# A nanobody against a flavodoxin domain-containing protein

An isoleucine offers its greasy side chain from a helix of the target, a flavodoxin domain-containing protein from *Lactococcus lactis*. Around it lie charged residues and a strand whose backbone is available for hydrogen bonding. The binder is a 122-residue nanobody.

Target sequence: MRTLIAYAGKTGNTAKCARKLAIHLNQVTLVDLNAEVVNPKDFDAVIVASPVYSHKFERSVGSFLKKYQEILQTKPFAAFVTMVEYDSFTKVIKKEIAEPLRKKAVAIANFGGEVNNSTPFN

Starting nanobody: QVQLAESGGGLVQAGGSLRLSCAASGRGVKLMLMGWFRQAPGKERDFVAGITLSSGSTYYADSVKGRFTITRDNYKNTLYLQMDSLKPEDTAVYYCKGLYQGSRTGREFVVWGQGTLVTVSS

The predicted pose of the binder on its target:
């Protein structure tokens, strides 16, 4: 199963979390949406990931979700955010991910702010 | 296109040793980190040992610390796992995994080997 992880910010905490997740999955491609376009139709499953500042996803992630909403609804879909304001998580998710996709998602999670003492493998 | 090939598995008595090899092939990619994972029958896949290429830092699961040693041959793009003091509980299929970055696009991807069977008899 070919999985896409489409995220924003190659040098940030979101990228670190994406890489840790990827090493535990089979056949994963990671794409920084700030740097490159990708069509999710080329993959069997999709994970999107974004940092959250001021209650919004990175613009590239929001645009990706909007552009490909119909395709993403046909595939296994999950999302995660890296945000420190935990109380706003549900509000941000409801705002940034349309209800049909949000309701079908296998998982939507907050991995929090920067994680110290973790390894690249766990 | 990157390929990983594991070798060195086999049948060994408890207390014995084996050395696994993982040979990487492919052009236009940068290896970021590599690791060994294993899957025993009926169990989930577990992390065994890993190495980051930027720092050379090594990481081990608690169950193998002091018995297993991960090393890399800088010239051959080959990852080794020296397994000493083997126990029947180490019986599993061992998989090599790598996180790579494409030199042209910067796109990252995980590559997974076919696996090599290690059987430790009592």
């Amino acid at each position: 199963m070919r999985t896409l992880i489409a995220y924003a910010g190659k040098t940030g905490n979101t990228a670190k979390c994406a890489r840790k997740l990827a090493i535990h999955l089979n056949q994963v491609t990671l794409v920084d949406l700030n740097a490159e376009v990708v069509n999710p139709k080329d993959f069997d499953a999709v994970i999107v990931a974004s940092p959250v500042y001021s209650h919004k996803f990175e613009r590239s992630v929001g645009s990706f979700l909007k552009k490909y909403q119909e395709i993403l609804q046909t595939k296994p879909f999950a999302a995660f955010v890296t945000m420190v304001e935990y109380d706003s998580f549900t509000k941000v998710i409801k705002k940034e991910i349309a209800e049909p996709l949000r309701k079908k998602a296998v998982a939507i999670a907050n991995f929090g702010g920067e994680v110290n003492n973790s390894t690249p493998f766990n | 296109q990157v390929q990983l090939a594991e070798s060195g598995g086999g049948l060994v008595q408890a207390g014995g040793s084996l050395r696994l090899s993982c040979a990487a092939s492919g052009r236009g990619v940068k290896l970021m980190l590599m690791g060994w994972f294993r899957q025993a029958p009926g169990k989930e896949r577990d992390f065994v040992a890993g190495i980051t290429l930027s720092s050379g830092s090594t990481y081990y699961a608690d169950s193998v610390k002091g018995r297993f040693t991960i090393t890399r041959d800088n010239y051959k793009n080959t990852l080794y796992l020296q397994m000493d003091s083997l126990k029947p509980e180490d019986t599993a299929v061992y998989y090599c995994k790598g996180l790579y970055q494409g030199s042209r696009t910067g796109r990252e991807f995980v590559v997974w080997g076919q696996g090599t069977l290690v059987t430790v008899s009592s």

Numbering runs sequentially along each chain, without an antibody numbering scheme. All structures here are models, and the effects on binding are predicted from them rather than measured.

Initially, the nanobody's L33, F37 and K97 meet that isoleucine, I23, while its CDR3 loop pairs with the backbone of target V28 and L30. Each step mutates the working design, the best one so far.

## Step 1: Q101E and V110T

With CDR3 mutations Q101E and V110T, predicted binding is improved. Q101 only grazes target K10, whereas glutamate forms a salt bridge with it. Threonine at 110 keeps valine's backbone pairing with target V28 and adds a hydrogen bond to that backbone, giving up side-chain packing against I23 and V28. Either new polar contact could account for the gain. Both mutations enter the working design.

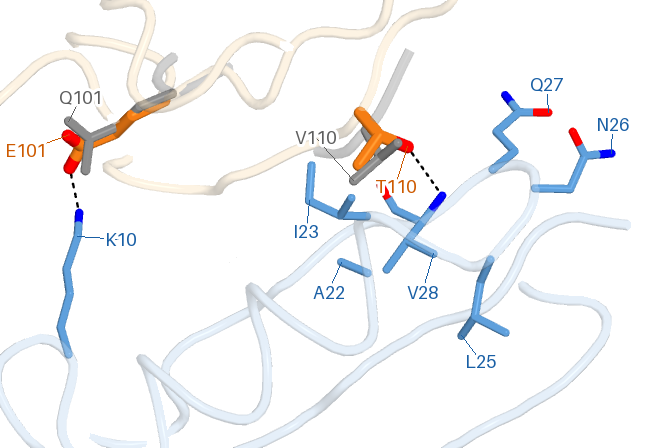
V110T and Q101E near target K10, A22 and V28, with old side chains gray, new ones orange and target residues blue. In every panel, a dashed line is a polar contact in that particular model; the discussion ignores those that don't recur across predictions.

## Step 2: S103Y and E108M

S103Y with E108M, both in CDR3, is computed to be strongly unfavorable, and no reliable complex emerges. S103 has no steady target contact, but E108 forms a salt bridge with target R19 and pairs with the backbone of L30. Methionine cannot supply that charge, a plausible cause, though the bulky tyrosine may contribute. The pair is discarded.

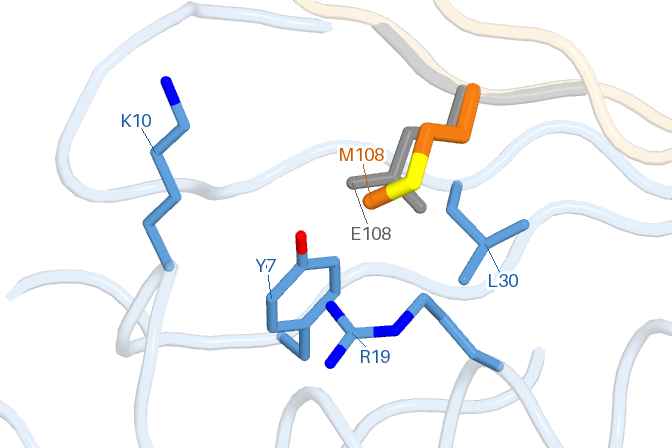
E108M beside target K10, R19 and L30.

## Step 3: L99E and R107A

Predicted binding is sharply reduced by L99E and R107A in CDR3, leaving the binding mode uncertain. L99 had rested against target R19, while R107 had lain across T29 and V31 and formed a salt bridge with E36. Alanine lacks both the reach and the charge, and a glutamate near R19 apparently does not compensate. Neither is kept.

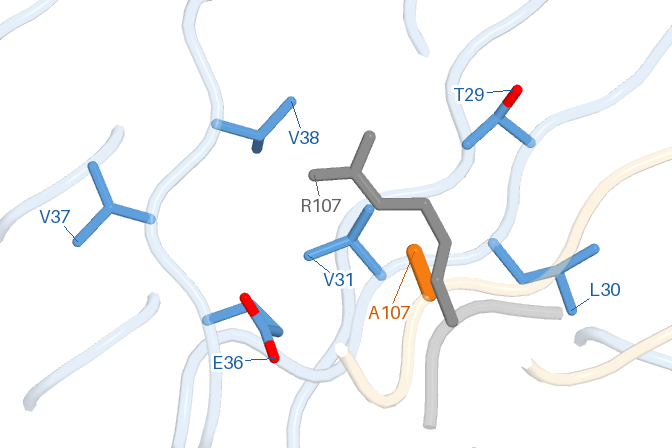
R107A near target T29, V31 and E36.

## Step 4: G50R and L99Y

The variant carrying G50R and L99Y is expected to be a much weaker binder and has no dependable placement. G50 in CDR2 lies at the fringe of target F121, and L99 contacts R19. Both replacements are larger, so crowding is a reasonable guess. The working design stands.

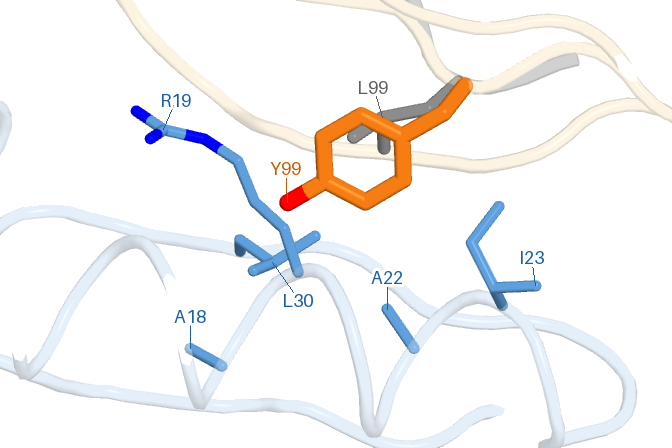
L99Y, laid onto the earlier design's pose, near target R19, A22 and I23.

## Step 5: G35L and R107G

G35L in CDR1, together with R107G, is computed to be highly unfavorable, with no trustworthy arrangement of the chains. Leucine adds bulk where glycine just brushes target F121. Glycine at 107 removes the side chain that reaches target E36 and may also loosen CDR3. Both are dropped.

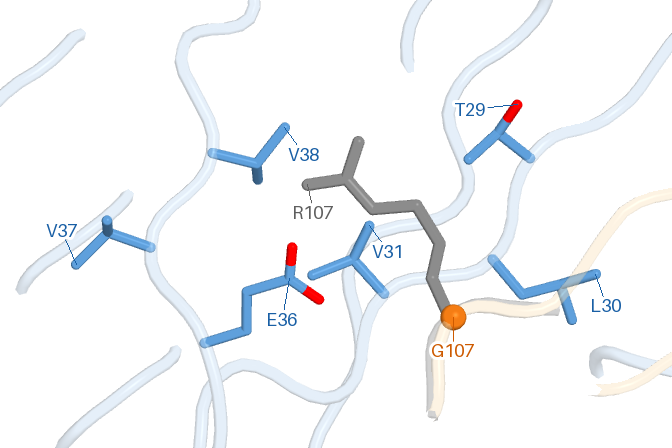
R107G, laid onto the earlier design's pose, near target T29, V31 and E36.

## Step 6: L33R and T110S

After L33R and T110S, predicted binding is greatly reduced and the complex is poorly defined. L33 in CDR1 touches target I23, P120 and F121, a nonpolar patch that probably suits a charge badly. Serine retains the hydroxyl of T110 but loses its methyl group near target A22. The effects cannot be separated, and neither mutation stays.

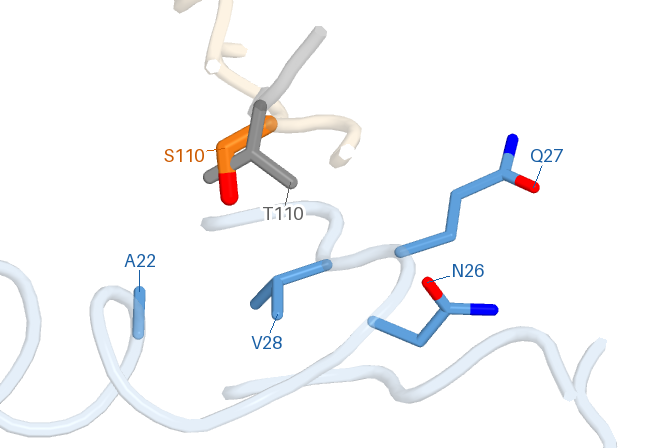
T110S beside target A22, Q27 and V28.

## Step 7: I51L and G102N

I51L with G102N is expected to give a stronger binder. Position 51 in CDR2 remains marginal to target F121, and position 102 in CDR3 has no steady target contact before or after. The contacts do not explain the gain. This variant becomes the working design.

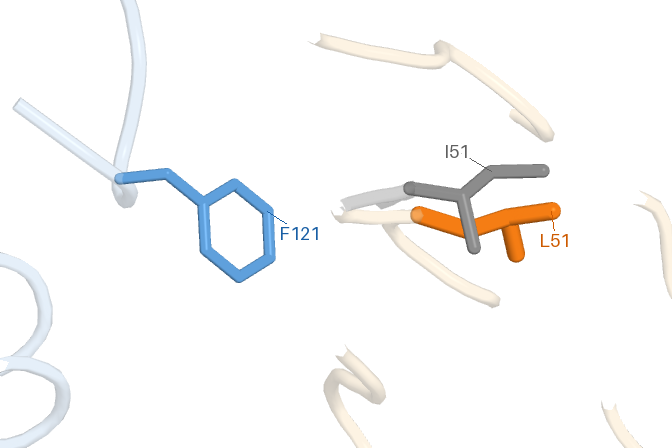
I51L near target F121.

## Step 8: E101D and T105D

The CDR3 pair E101D and T105D is computed to be unfavorable. Aspartate at 101 preserves the salt bridge with target K10. Position 105 still only skirts target E36, but binder R107 loses its salt bridge to that glutamate. The added negative charge may repel E36 or divert R107. The working design is retained.

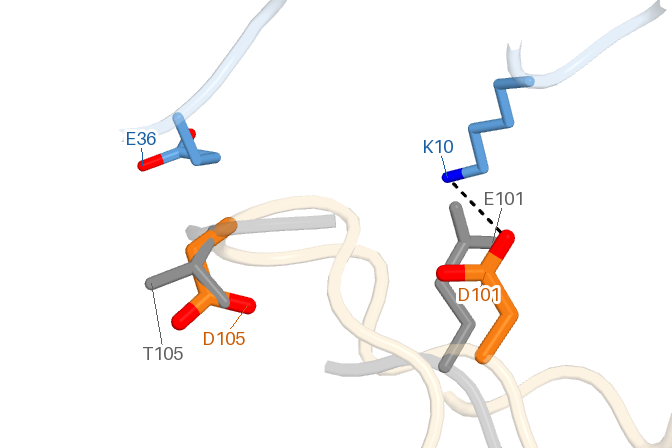
E101D and T105D with target K10 and E36.

## Step 9: G50I and K97I

With G50I and K97I, predicted binding is severely reduced, and the model settles on no convincing complex. K97 in CDR3 donates hydrogen bonds to the backbone of target A22, I23 and L25, at the end of the helix. Lysine suits the carbonyl oxygens exposed at such a site, whereas isoleucine has no side-chain donor. Bulk at 50 may also interfere. Both are set aside.

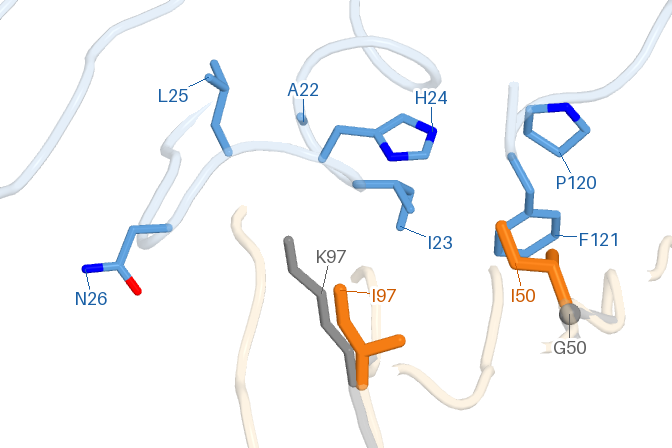
K97I and G50I, laid onto the earlier design's pose, near target A22, I23, L25 and F121.

## Step 10: Y59Q and R107E

Y59Q and R107E yield what is expected to be a far weaker binder, without a credible docking position. Glutamine removes the CDR2 ring that lies against target T119, P120 and F121. Glutamate at 107 replaces the partner of target E36 with a like charge, probably causing repulsion. Neither carries forward.

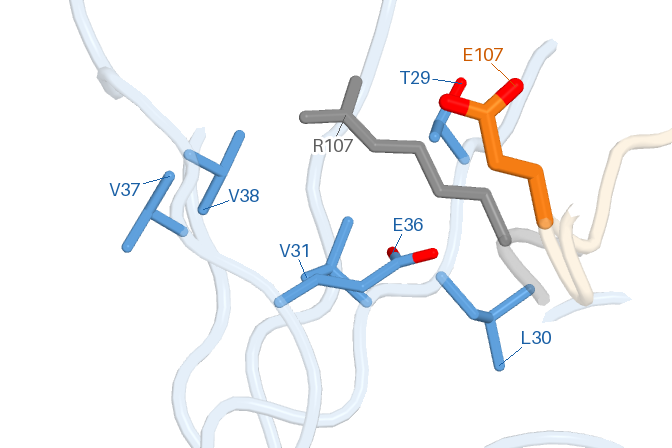
R107E near target V31, E36 and V37.

## Step 11: L33F and G106W

Introducing L33F and G106W is computed to be very unfavorable. Phenylalanine keeps contact with target I23 but loses P120 and F121. In CDR3, tryptophan leans against target K10 in place of glycine's backbone hydrogen bond, and binder Y59 loses T119 and F121. The large rings may displace their loops. The pair is rejected.

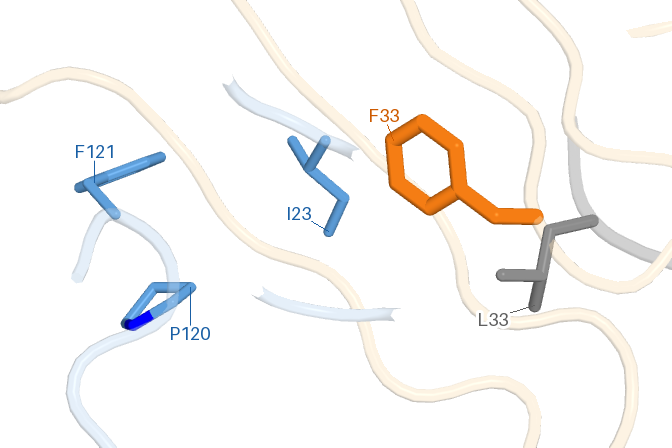
L33F with target I23, P120 and F121.

## Step 12: Y59F and T105Y

Predicted binding is much reduced with Y59F and T105Y. Residue 59 leaves target T119, P120 and F121 and only brushes H24, while residue 105 stays peripheral to E36. Binder F47 gains contact with H24, suggesting a shifted fit, though it is unclear which mutation drives it. Neither is adopted.

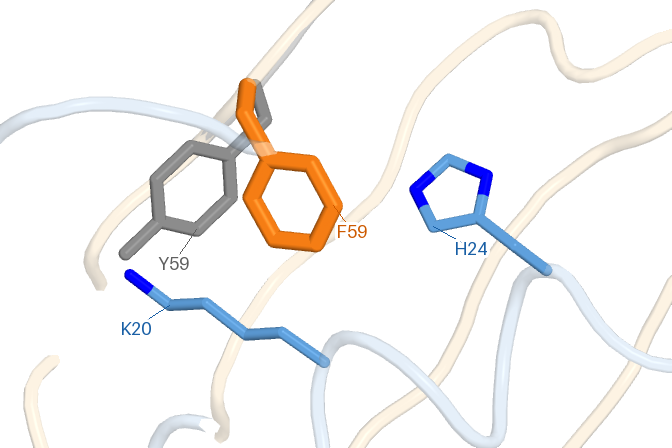
Y59F near target K20 and H24, with the old binder laid onto the new pose.

## Step 13: L33V and T105S

The L33V and T105S variant is expected to be a weaker binder. Valine still touches target I23 but no longer P120 or F121, and binder Y59 also loses F121. Serine, like threonine, hardly meets target E36. Packing lost with nothing gained may explain the decline. The working design stays as it is.

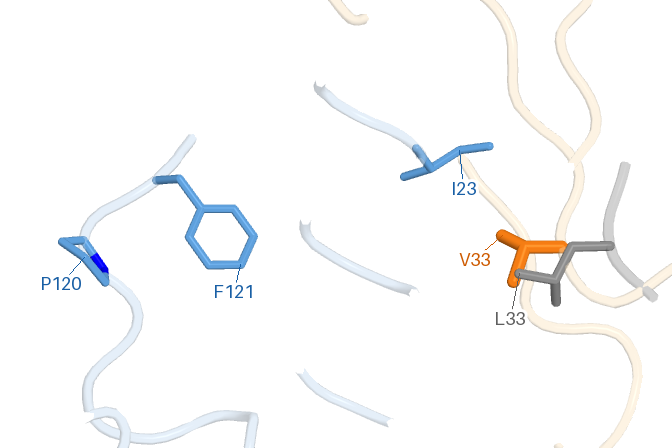
L33V with target I23, P120 and F121.

## Step 14: L51I and T110V

L51I and T110V restore two starting residues and are computed to be strongly unfavorable, with no well-defined complex. Position 51 has little target contact, while valine at 110 lacks the hydroxyl that can bond to the backbone of target V28. That loss may matter, but the starting design accommodates both residues, so context probably matters too. L51 and T110 remain.

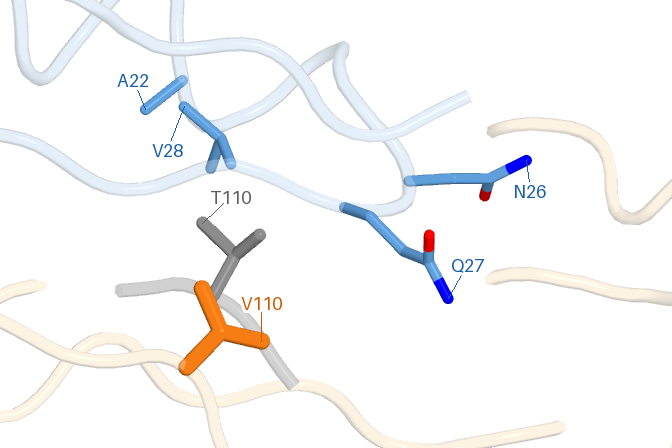
T110V beside target A22, Q27 and V28.

## Step 15: L33S and Y100V

With L33S and Y100V, predicted binding is greatly improved. Serine keeps target I23 and releases P120 and F121, and binder Y59 also leaves that segment. Meanwhile binder M32 gains target R19, and framework F37 gains H24 and L25. Position 100 in CDR3 has no steady target contact as either residue.

The nanobody seems to reseat against the helix. Valine at 33 sheds the same contacts with the opposite outcome in step 13, so shrinking that side chain is not a sufficient explanation, and Y100V may act indirectly. Both mutations are kept.

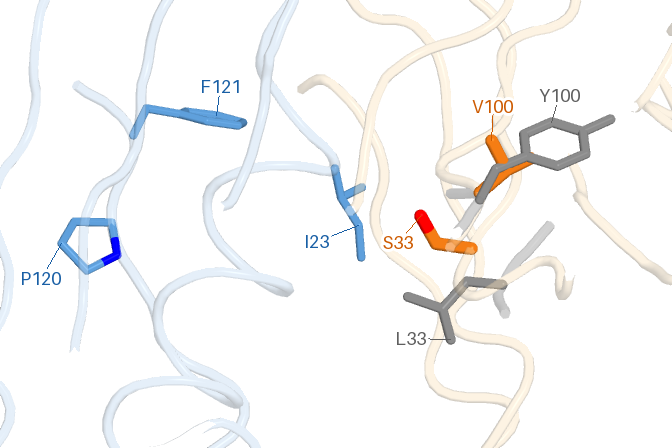
L33S and Y100V, with target I23, P120 and F121.

## The resulting design

Step 15 gives the best design overall, with a confidently modelled interface and predicted binding far better than at the start. It carries L33S, I51L, Y100V, Q101E, G102N and V110T.

Final nanobody: QVQLAESGGGLVQAGGSLRLSCAASGRGVKLMSMGWFRQAPGKERDFVAGLTLSSGSTYYADSVKGRFTITRDNYKNTLYLQMDSLKPEDTAVYYCKGLVENSRTGREFTVWGQGTLVTVSS

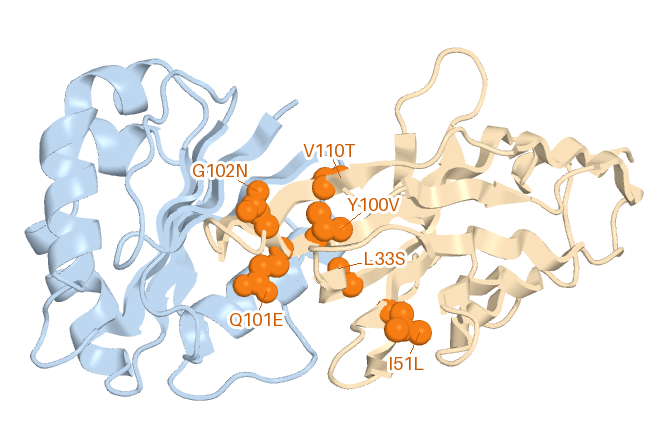
The final complex, with the target pale blue, the binder pale orange and side chains that differ from the start as orange spheres.

## What this target wants from a binder

The predictions favor a CDR3 that matches the target's charges and backbone, although paired mutations leave individual contributions uncertain. Acidic side chains at binder 101 and 108 meet target K10, with E108 also engaging R19, and arginine at 107 reaches E36. Binder E108 and T110 pair with the backbone of target L30 and V28, threonine adding a hydroxyl. Lysine at 97 caps the target helix, and glycine at 106 bonds to K10 through its backbone.

Around this core, the favored design sets aromatic F37, F47 and Y59 against target I23 to N26, with a small serine at 33 beside I23. Its M32 and L99 supply nonpolar contact with target R19 and L30, and framework W112 meets N26 and Q27. Contact with target T119 to F121 appears dispensable.

The predictions disfavor variants that remove the charge at binder 97, 107 or 108, add bulk at 33, 35, 50, 99 or 106, or place an acid at 105 or 107, near target E36.